The target is a bacterial TfoX/Sxy family protein: MTTSSFVEFILDQLDGLPDVVSKRMFGGHGLYAGGVFIGIFADGLLYLKTDTTTRQPYIEAGMGPFQFQEKTLKNYYQVPVDVLEDTDTLKSWAQQSIKVAQAG

The starting antibody Fv, with heavy (HC) and light (LC) chains each numbered sequentially: VH: QVQLVQSGAEVKKPGASVKVSCKAFGYTLTNDIIHWVRQAPGQGLEWVGWINIKVGYTRYAQKFQGRVTMTRDTSISTAYMELSRLRSDDTAVYYCARQNLTLFRHAKFYWGQGTMVTVSS VL: DIQMTQSPSSVSASVGDRVTIACQASQSISKSLNWYQQRPGKAPQLLIYKASNLESGVPSRFSGSGSGTDFTLTINSLQPEDFATYYCQQVRRGALTFGGGTKLEIK

In silico complex, binder last:
Amino acid sequence: MTTSSFVEFILDQLDGLPDVVSKRMFGGHGLYAGGVFIGIFADGLLYLKTDTTTRQPYIEAGMGPFQFQEKTLKNYYQVPVDVLEDTDTLKSWAQQSIKVAQAG
Amino acid sequence: QVQLVQSGAEVKKPGASVKVSCKAFGYTLTNDIIHWVRQAPGQGLEWVGWINIKVGYTRYAQKFQGRVTMTRDTSISTAYMELSRLRSDDTAVYYCARQNLTLFRHAKFYWGQGTMVTVSS
Amino acid sequence: DIQMTQSPSSVSASVGDRVTIACQASQSISKSLNWYQQRPGKAPQLLIYKASNLESGVPSRFSGSGSGTDFTLTINSLQPEDFATYYCQQVRRGALTFGGGTKLEIK
């Protein structure tokens, strides 16, 4: 699967959230909702912004933080595939990420 | 051409430990979970646990908590399962199974050939 | 955890027969189900992924169907090499959950 096909799939899954777009950035694409940066597309994966209150379900699913050039972005966790395939759950997690990003 | 090659058969006494390796060939383990699954003679498949290769996080089935440790060495694309305080009912074939974590590849699992662990007095 | 119930536990059939094996999930897994064939002393071999997609190199006499909670593996015109044990596996959640297996024996 190509990166752009994966990005398009996720954007379709998030249809109904405010102004969801992706923008190219080094190493991948950024995910934005209503102008707020909430996630990262890299290597055919989606990472969403988390905090200590929202992160546990990602960890319980076996997911880890985004790593780039030996650096770990501790607040961005990989979304498990069963969530990516569940439109309602994915939207719920993305809405949590919007709130986390707005608070910071 | 993904291949998972496991270490050879082991014969152990009760109370000992065993460490099984699972090495990937033709593929570098990256965005993968390695599952460990065992099968006692004449029985079905039983999940032991998983390790996320990239970050090293683990989850173990309740039955094995406190007796199993899963590790990996990403430099040689190898995962390990160590089971301690062995008892006769741990006699089984132990398989590793690779799950890729990308959307359209996560459903396909690749299995190692299995490692027979025999625990006898 | 999602429980997988597989039936029958064994079936006796002849070469040329059509065999159907059922698998039922305790909650919806959509199409996130695999089927495996296992010969004695060998690792499970993938036959079908995502309920109905035939793995490369698997003969077309194998087919899978279903979605949600009810799934079926069908083998049309059994061949001698098809006598083995078959397992379903759910892949929607992180832990692997398997059906109890179906042993297909020659009559």
């Amino acid at each position: 699967m190509t990166t752009s096909s994966f990005v398009e799939f996720i954007l379709d899954q998030l249809d109904g959230l405010p102004d969801v777009v992706s923008k190219r950035m080094f190493g991948g694409h950024g995910l934005y909702a209503g102008g707020v940066f909430i996630g990262i597309f890299a290597d055919g994966l989606l990472y969403l912004k988390t905090d200590t209150t929202t992160r546990q379900p990602y960890i319980e699913a076996g997911m880890g933080p985004f790593q780039f050039q030996e650096k770990t972005l501790k607040n961005y966790y990989q979304v498990p595939v069963d969530v990516l395939e569940d439109t309602d759950t994915l939207k719920s997690w993305a809405q949590q990420s919007i709130k986390v990003a707005q608070a910071g | 051409q993904v291949q998972l090659v496991q270490s050879g058969a082991e014969v152990k006494k009760p109370g000992a430990s065993v460490k099984v390796s699972c090495k990937a060939f033709g593929y570098t383990l990256t965005n993968d979970i390695i599952h460990w699954v065992r099968q006692a003679p004449g029985q079905g498949l039983e999940w032991v646990g998983w390790i996320n290769i990239k970050v090293g996080y683990t989850r173990y089935a309740q039955k094995f908590q406190g007796r199993v440790t899963m590790t990996r060495d990403t430099s040689i694309s190898t995962a390990y399962m160590e089971l301690s305080r062995l008892r006769s009912d741990d006699t089984a074939v132990y398989y590793c199974a690779r799950q890729n974590l990308t959307l359209f590849r996560h459903a396909k699992f690749y299995w190692g050939q299995g490692t027979m662990v025999t625990v006898s007095s | 955890d999602i429980q997988m119930t597989q039936s029958p536990s064994s079936v006796s059939a002849s070469v040329g027969d059509r065999v159907t094996i059922a698998c039922q999930a305790s909650q919806s897994i959509s199409k996130s189900l695999n089927w495996y064939q296992q010969r004695p002393g060998k690792a499970p071999q993938l036959l079908i992924y995502k309920a109905s997609n035939l793995e490369s190199g698997v003969p077309s006499r194998f087919s899978g169907s279903g979605s949600g909670t009810d799934f079926t593996l069908t083998i049309n015109s059994l061949q001698p090499e098809d006598f083995a044990t078959y397992y379903c596996q759910q892949v929607r959640r992180g832990a692997l959950t398997f059906g109890g297996g179906t042993k297909l024996e020659i009559k």

All structures and effects on binding described here come from prediction, not laboratory measurement.

Binding by the first candidate, HC Leu103→Gly, is predicted to trail that of the starting design, which remains the template. Leucine rests against target Phe6, Phe9, Leu84 and Glu85, whereas glycine yields no reliable pose. Removing the side chain probably strips away a hydrophobic anchor.

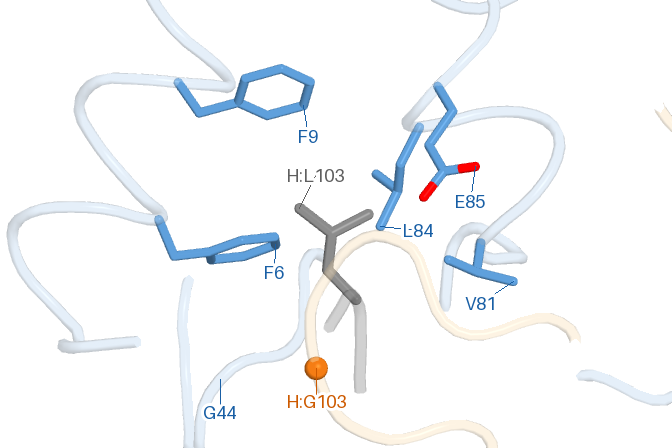
HC Leu103→Gly, with the old side chain gray, the new residue orange, and target Phe6, Phe9, Leu84 and Glu85 blue. Throughout, dashed lines are the polar contacts of just the one model drawn; some don't hold up in repeat predictions, and the text doesn't count them.

The binder bearing HC Ala107→Pro is modelled to engage the target far more tightly and becomes the template. Neither residue holds a steady target contact, but HC Lys108 gains a salt bridge to target Glu85, LC Lys50 settles against that glutamate, and HC His106 leaves target Val81. Proline may act indirectly, restricting CDR-H3 to a favorable shape.

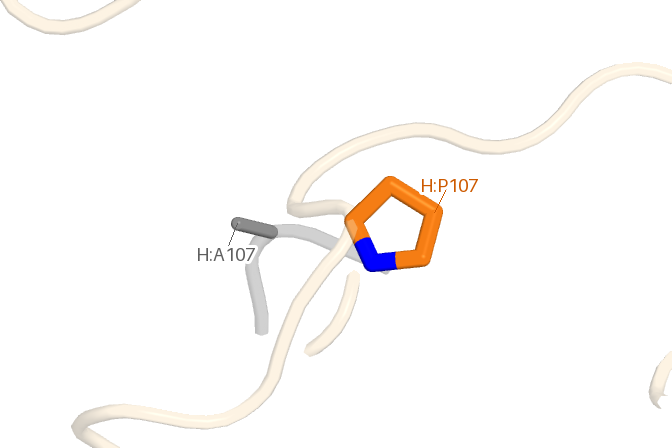
HC Ala107→Pro, with no target residue near enough to draw.

As a result of LC Arg93→Leu, predicted affinity increases, and the substitution is kept. In the template this CDR-L3 arginine forms a salt bridge with target Glu60; leucine only grazes Glu60 and Ala61. These contacts do not explain the gain.

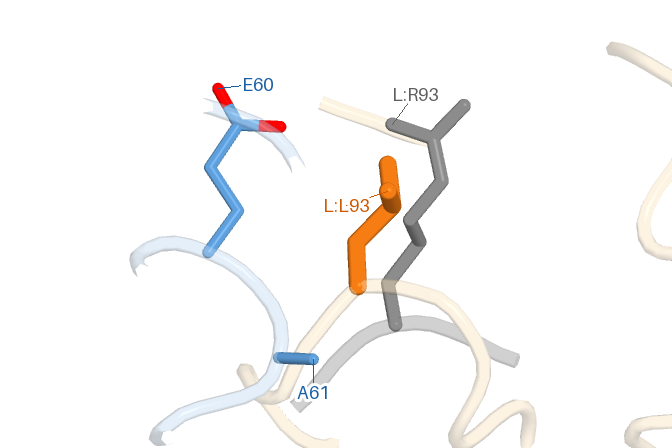
LC Arg93→Leu beside target Glu60 and Ala61.

Computed binding by the HC Tyr57→Ile variant resembles that of the template, which stays. The CDR-H2 ring lies on target Gly64 and Pro65, which isoleucine scarcely reaches, so that packing seems to contribute little.

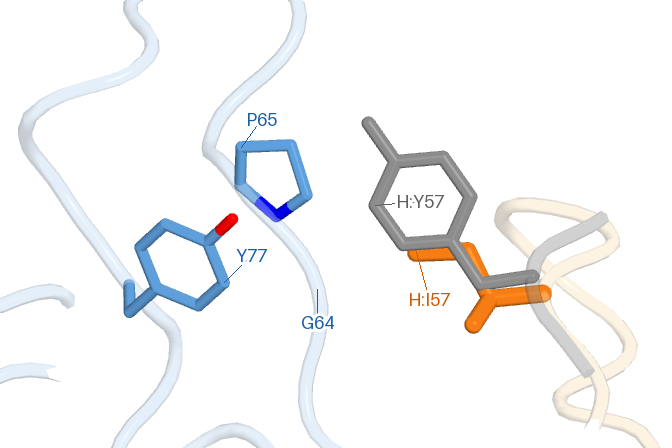
HC Tyr57→Ile near target Gly64, Pro65 and Tyr77.

The candidate bearing HC Asn31→Asp is expected to bind less tightly than the template and is dropped. This CDR-H1 position largely loses its packing on target Leu45, and LC Gly94 loses a backbone hydrogen bond to target Glu60. New links from HC Arg59 to target Glu60 and from LC Arg92 to target Asp86 apparently do not compensate. A carboxylate may sit poorly near target Asp43.

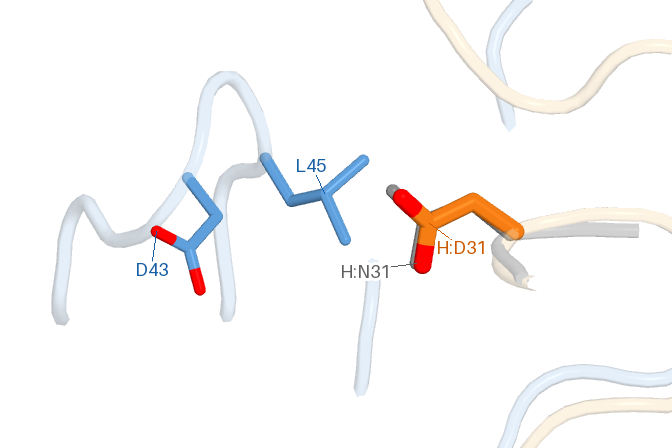
HC Asn31→Asp with target Asp43 and Leu45.

With HC Ile33→Leu + LC Val91→Tyr, modelled affinity increases, and both enter the template. HC residue 33 still lies against target Gly62, while the larger LC Tyr91 presses on target Asp82, which valine hardly reached. The pose also shifts: HC Asn31 and Tyr57 hydrogen-bond to target Gln78 and Tyr77, respectively, and HC Trp50 meets target Glu60. Meanwhile HC Asn31, Val55 and Leu103 give up their packing on target Leu45, Gly64 and Phe6. Neither substitution can be credited alone.

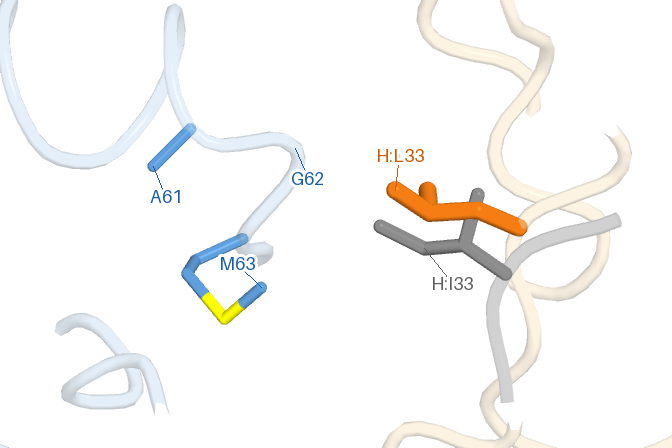
HC Ile33→Leu beside target Ala61, Gly62 and Met63.

Predicted binding by the HC Phe104→Tyr variant surpasses that of the template, and the tyrosine is carried forward. The ring loses target Met1 but keeps Phe6, Val81 and Leu84, and its backbone now hydrogen-bonds to that of target Gly44. The benefit may come from better seating of CDR-H3 on this hydrophobic patch.

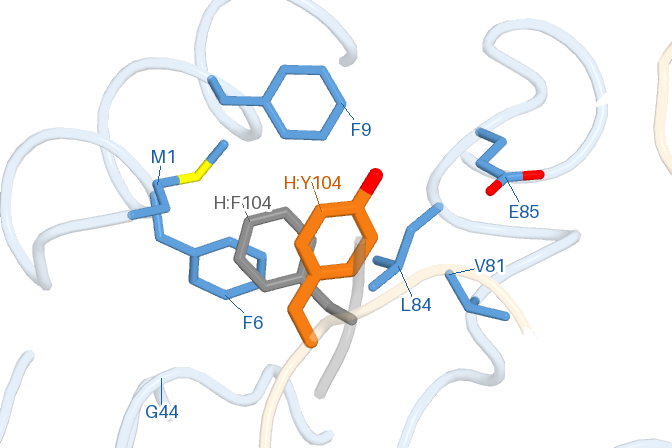
HC Phe104→Tyr among target Met1, Phe6, Gly44, Val81 and Leu84.

The binder bearing LC Arg92→Ile is predicted to hold the target far less tightly, so the template stands. Arginine forms a salt bridge with target Asp86 and hydrogen-bonds to Thr89 and the Asp82 backbone. Isoleucine merely brushes Asp82, and losing that polar network is the likely cost. At target Glu85, bonds from HC Tyr104 and LC Lys50 replace that from LC Tyr91.

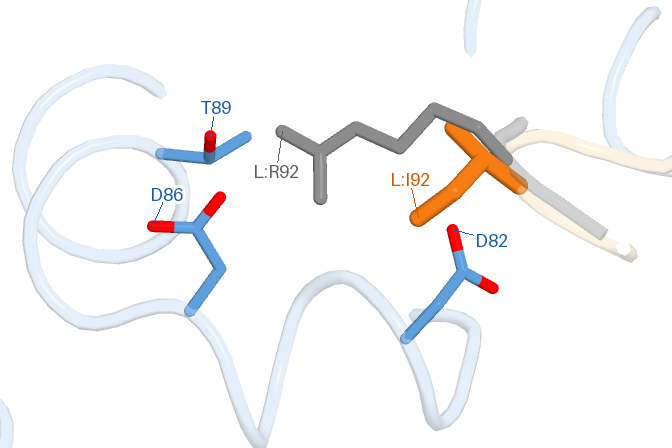
LC Arg92→Ile facing target Asp82, Asp86 and Thr89.

After HC Thr102→Asn, computed affinity holds, and the template keeps threonine. Threonine skims target Asp43 and Leu45, and asparagine only Leu45, suggesting a peripheral position. HC Tyr104 and Pro107 lose their packing on target Val81 without evident penalty.

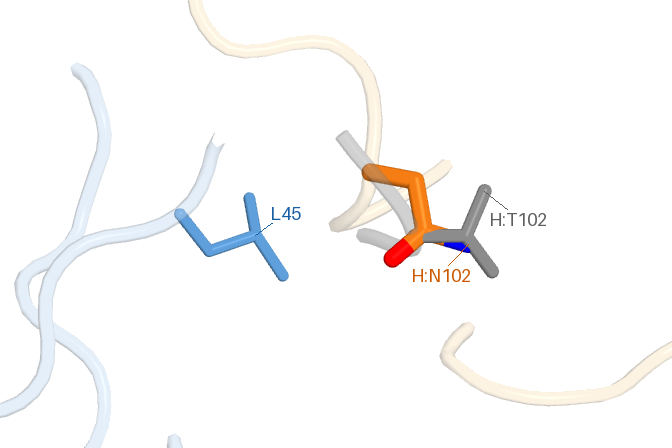
HC Thr102→Asn near target Leu45.

Binding by the HC Leu103→Ile + HC Tyr104→Arg candidate is expected to trail that of the template, and neither substitution is kept. Isoleucine loses leucine's faint contacts with target Asp43, Gly44 and Leu45. Arginine hydrogen-bonds to the backbone of target Met1, Thr2 and Gly44 and still lies on Phe6, but no longer covers Val81 and Leu84. Polar bonds may be a poor exchange for aromatic packing, although the two effects cannot be separated.

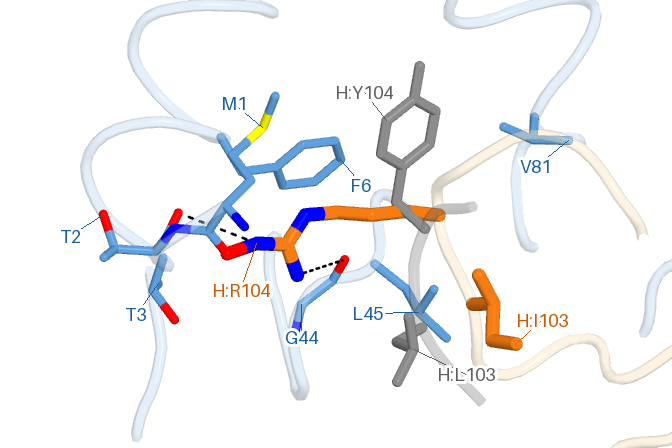
HC Leu103→Ile + HC Tyr104→Arg with target Met1, Thr2, Phe6, Gly44 and Val81.

The binder bearing HC Tyr57→Asn + LC Leu93→Arg is modelled to engage far less tightly than the template and is set aside. Asparagine loses the hydrogen bond to target Tyr77 and most contact with Ile59. Arginine preserves leucine's contacts with target Asp82 and Trp93 and adds a salt bridge to Asp82, but LC Arg92 loses its bond to that residue's backbone. The adjacent arginines may compete.

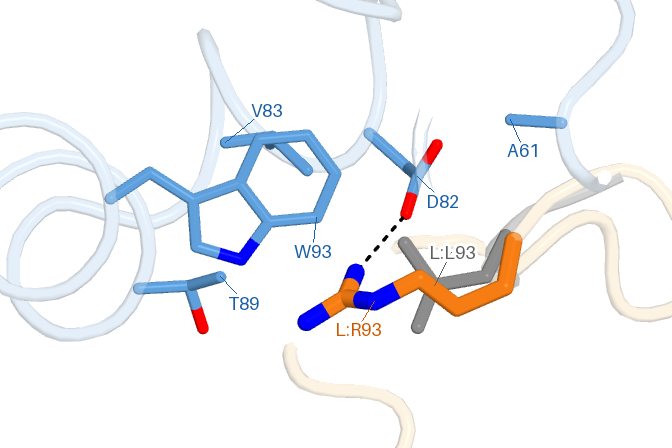
LC Leu93→Arg among target Asp82, Val83, Thr89 and Trp93.

As a result of HC Leu103→Gly, now made in the current template, predicted affinity increases, and glycine is adopted. Leucine no longer occupies the hydrophobic patch it held at the start; like glycine, it only skirts target Asp43, Gly44 and Leu45. With glycine, HC Tyr104 reaches target Phe9, and it and LC Lys50 bond to target Glu85 in place of LC Tyr91. Extra room or backbone freedom probably lets the tyrosine settle, so a substitution that hurt in the earlier pose helps in this one.

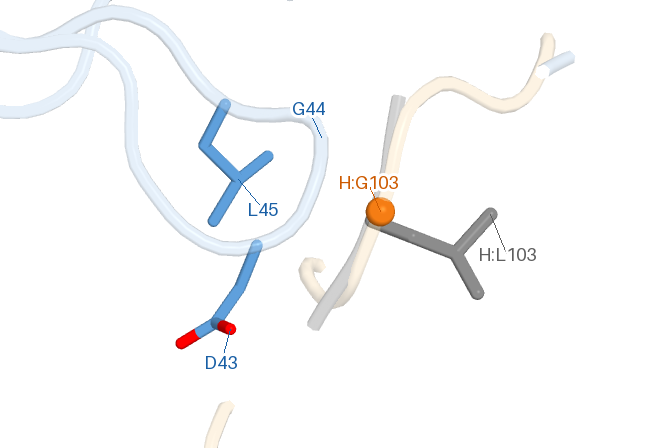
HC Leu103→Gly beside target Asp43, Gly44 and Leu45.

Modelled binding by the variant with HC Tyr57→Asn alone resembles that of the template, which is retained. The bond to target Tyr77 and the packing on Ile59 thus seem dispensable. This points to LC Leu93→Arg, or the combination, as the source of the earlier pair's large loss, though the template has since changed.

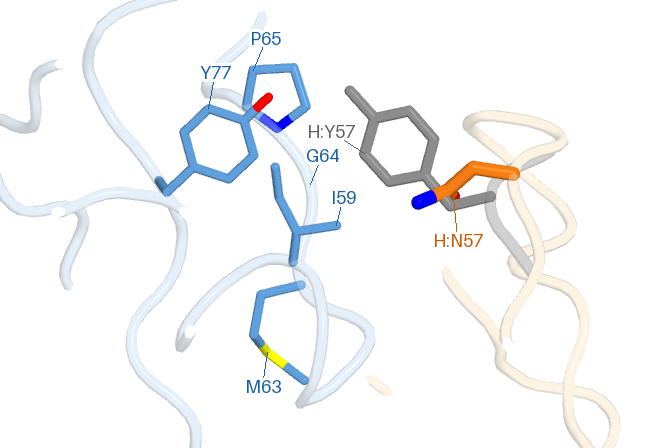
HC Tyr57→Asn near target Ile59, Pro65 and Tyr77.

The candidate bearing HC Leu33→Asp is predicted to bind far less tightly than the template and is discarded. Leucine lies against target Gly62; with aspartate, the complex cannot be placed with confidence. Burying a charge where both isoleucine and leucine can pack is probably costly.

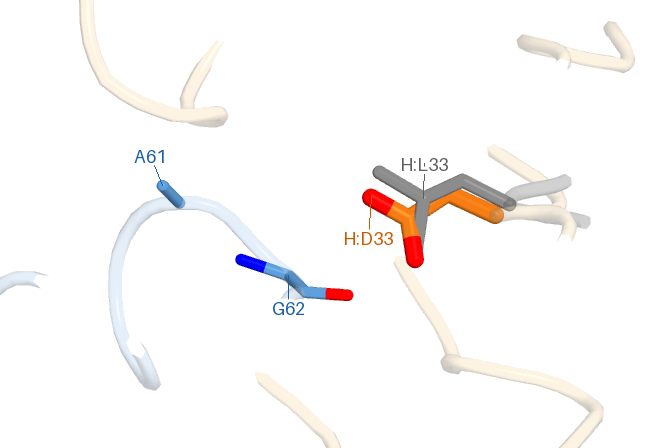
HC Leu33→Asp beside target Ala61 and Gly62.

With HC Gly103→Ala, computed affinity decreases, so glycine stays. Alanine makes only glancing contact with target Leu45, and HC Tyr104 loses its backbone bond to target Gly44. Leucine allowed that bond, so bulk alone is an unlikely explanation; glycine's backbone freedom may be its advantage over both.

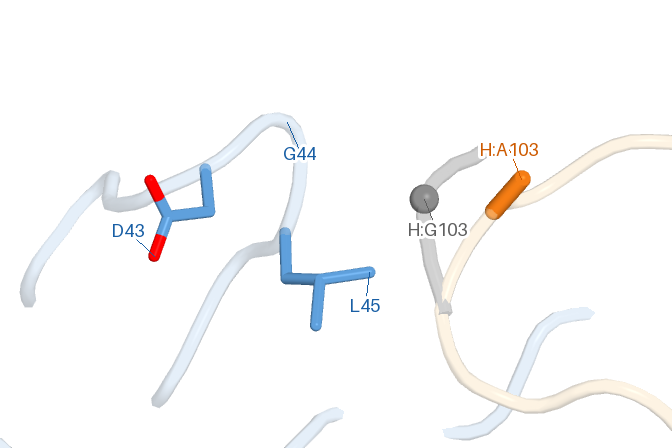
HC Gly103→Ala with target Asp43, Gly44 and Leu45.

Predicted binding by the HC Trp50→Met + HC Tyr104→Ala variant falls far behind that of the template, and the pair is rejected. Methionine touches target Ala61 instead of Glu60 and Gly62. Alanine loses the tyrosine's hydrogen bonds and broad packing, barely reaching target Val81, Leu84 and Glu85. Other CDR-H1 and CDR-H2 contacts rearrange too. Losing either ring could account for the decline.

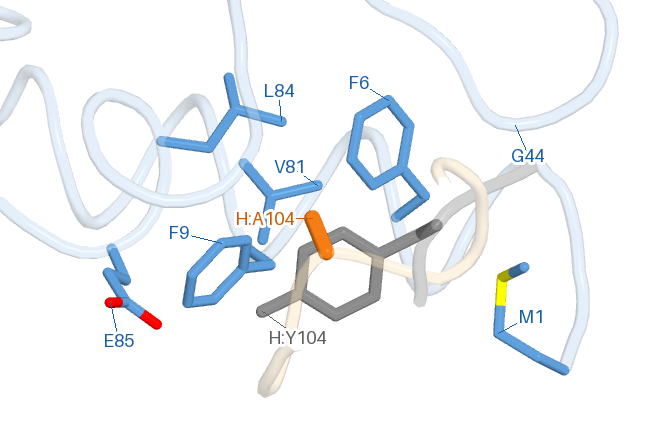
HC Tyr104→Ala among target Phe6, Phe9, Val81, Leu84 and Glu85.

The best design combines HC Ile33→Leu + HC Leu103→Gly + HC Phe104→Tyr + HC Ala107→Pro + LC Val91→Tyr + LC Arg93→Leu. It has a confidently modelled interface and is predicted to bind far better than the start: VH: QVQLVQSGAEVKKPGASVKVSCKAFGYTLTNDLIHWVRQAPGQGLEWVGWINIKVGYTRYAQKFQGRVTMTRDTSISTAYMELSRLRSDDTAVYYCARQNLTGYRHPKFYWGQGTMVTVSS VL: DIQMTQSPSSVSASVGDRVTIACQASQSISKSLNWYQQRPGKAPQLLIYKASNLESGVPSRFSGSGSGTDFTLTINSLQPEDFATYYCQQYRLGALTFGGGTKLEIK

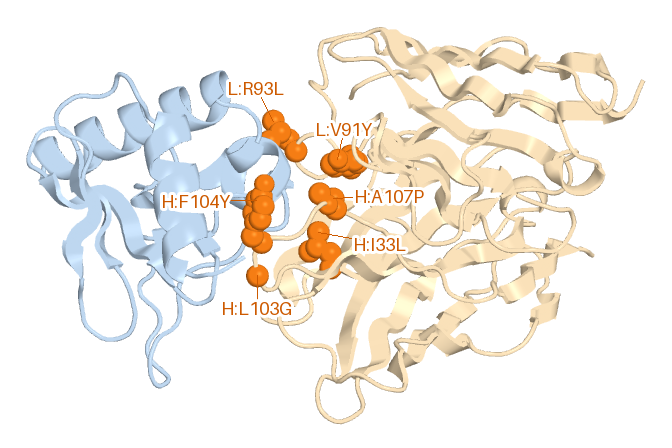
The final complex, with the target pale blue, the binder pale orange, and side chains that differ from the start as orange spheres.

The predictions favor a binder that covers this target's hydrophobic patch and complements the acidic surface beside it. Tyrosine at HC 104 suits target Phe6, Phe9, Val81 and Leu84, apparently helped by glycine at HC 103 and proline at HC 107 shaping the loop. Arginine at LC 92 engages target Asp82, Asp86 and Thr89, while LC Lys50 pairs with target Glu85 and leucine at LC 93 rests on target Trp93. The target loop around Gly62 favors nonpolar packing, supplied by HC Leu33 and Trp50, although the benefit of HC Leu33 is seen only together with LC Tyr91. HC 57 and 102 tolerate the single substitutions tried.

The predictions argue against aspartate at HC 31 or 33, a hydrophobic replacement for LC Arg92, a second arginine at LC 93 and, with less certainty, losing the rings at HC 50 and 104. The preference at HC 103 appears to depend on the pose: leucine while it reaches the hydrophobic patch, and glycine once it no longer does.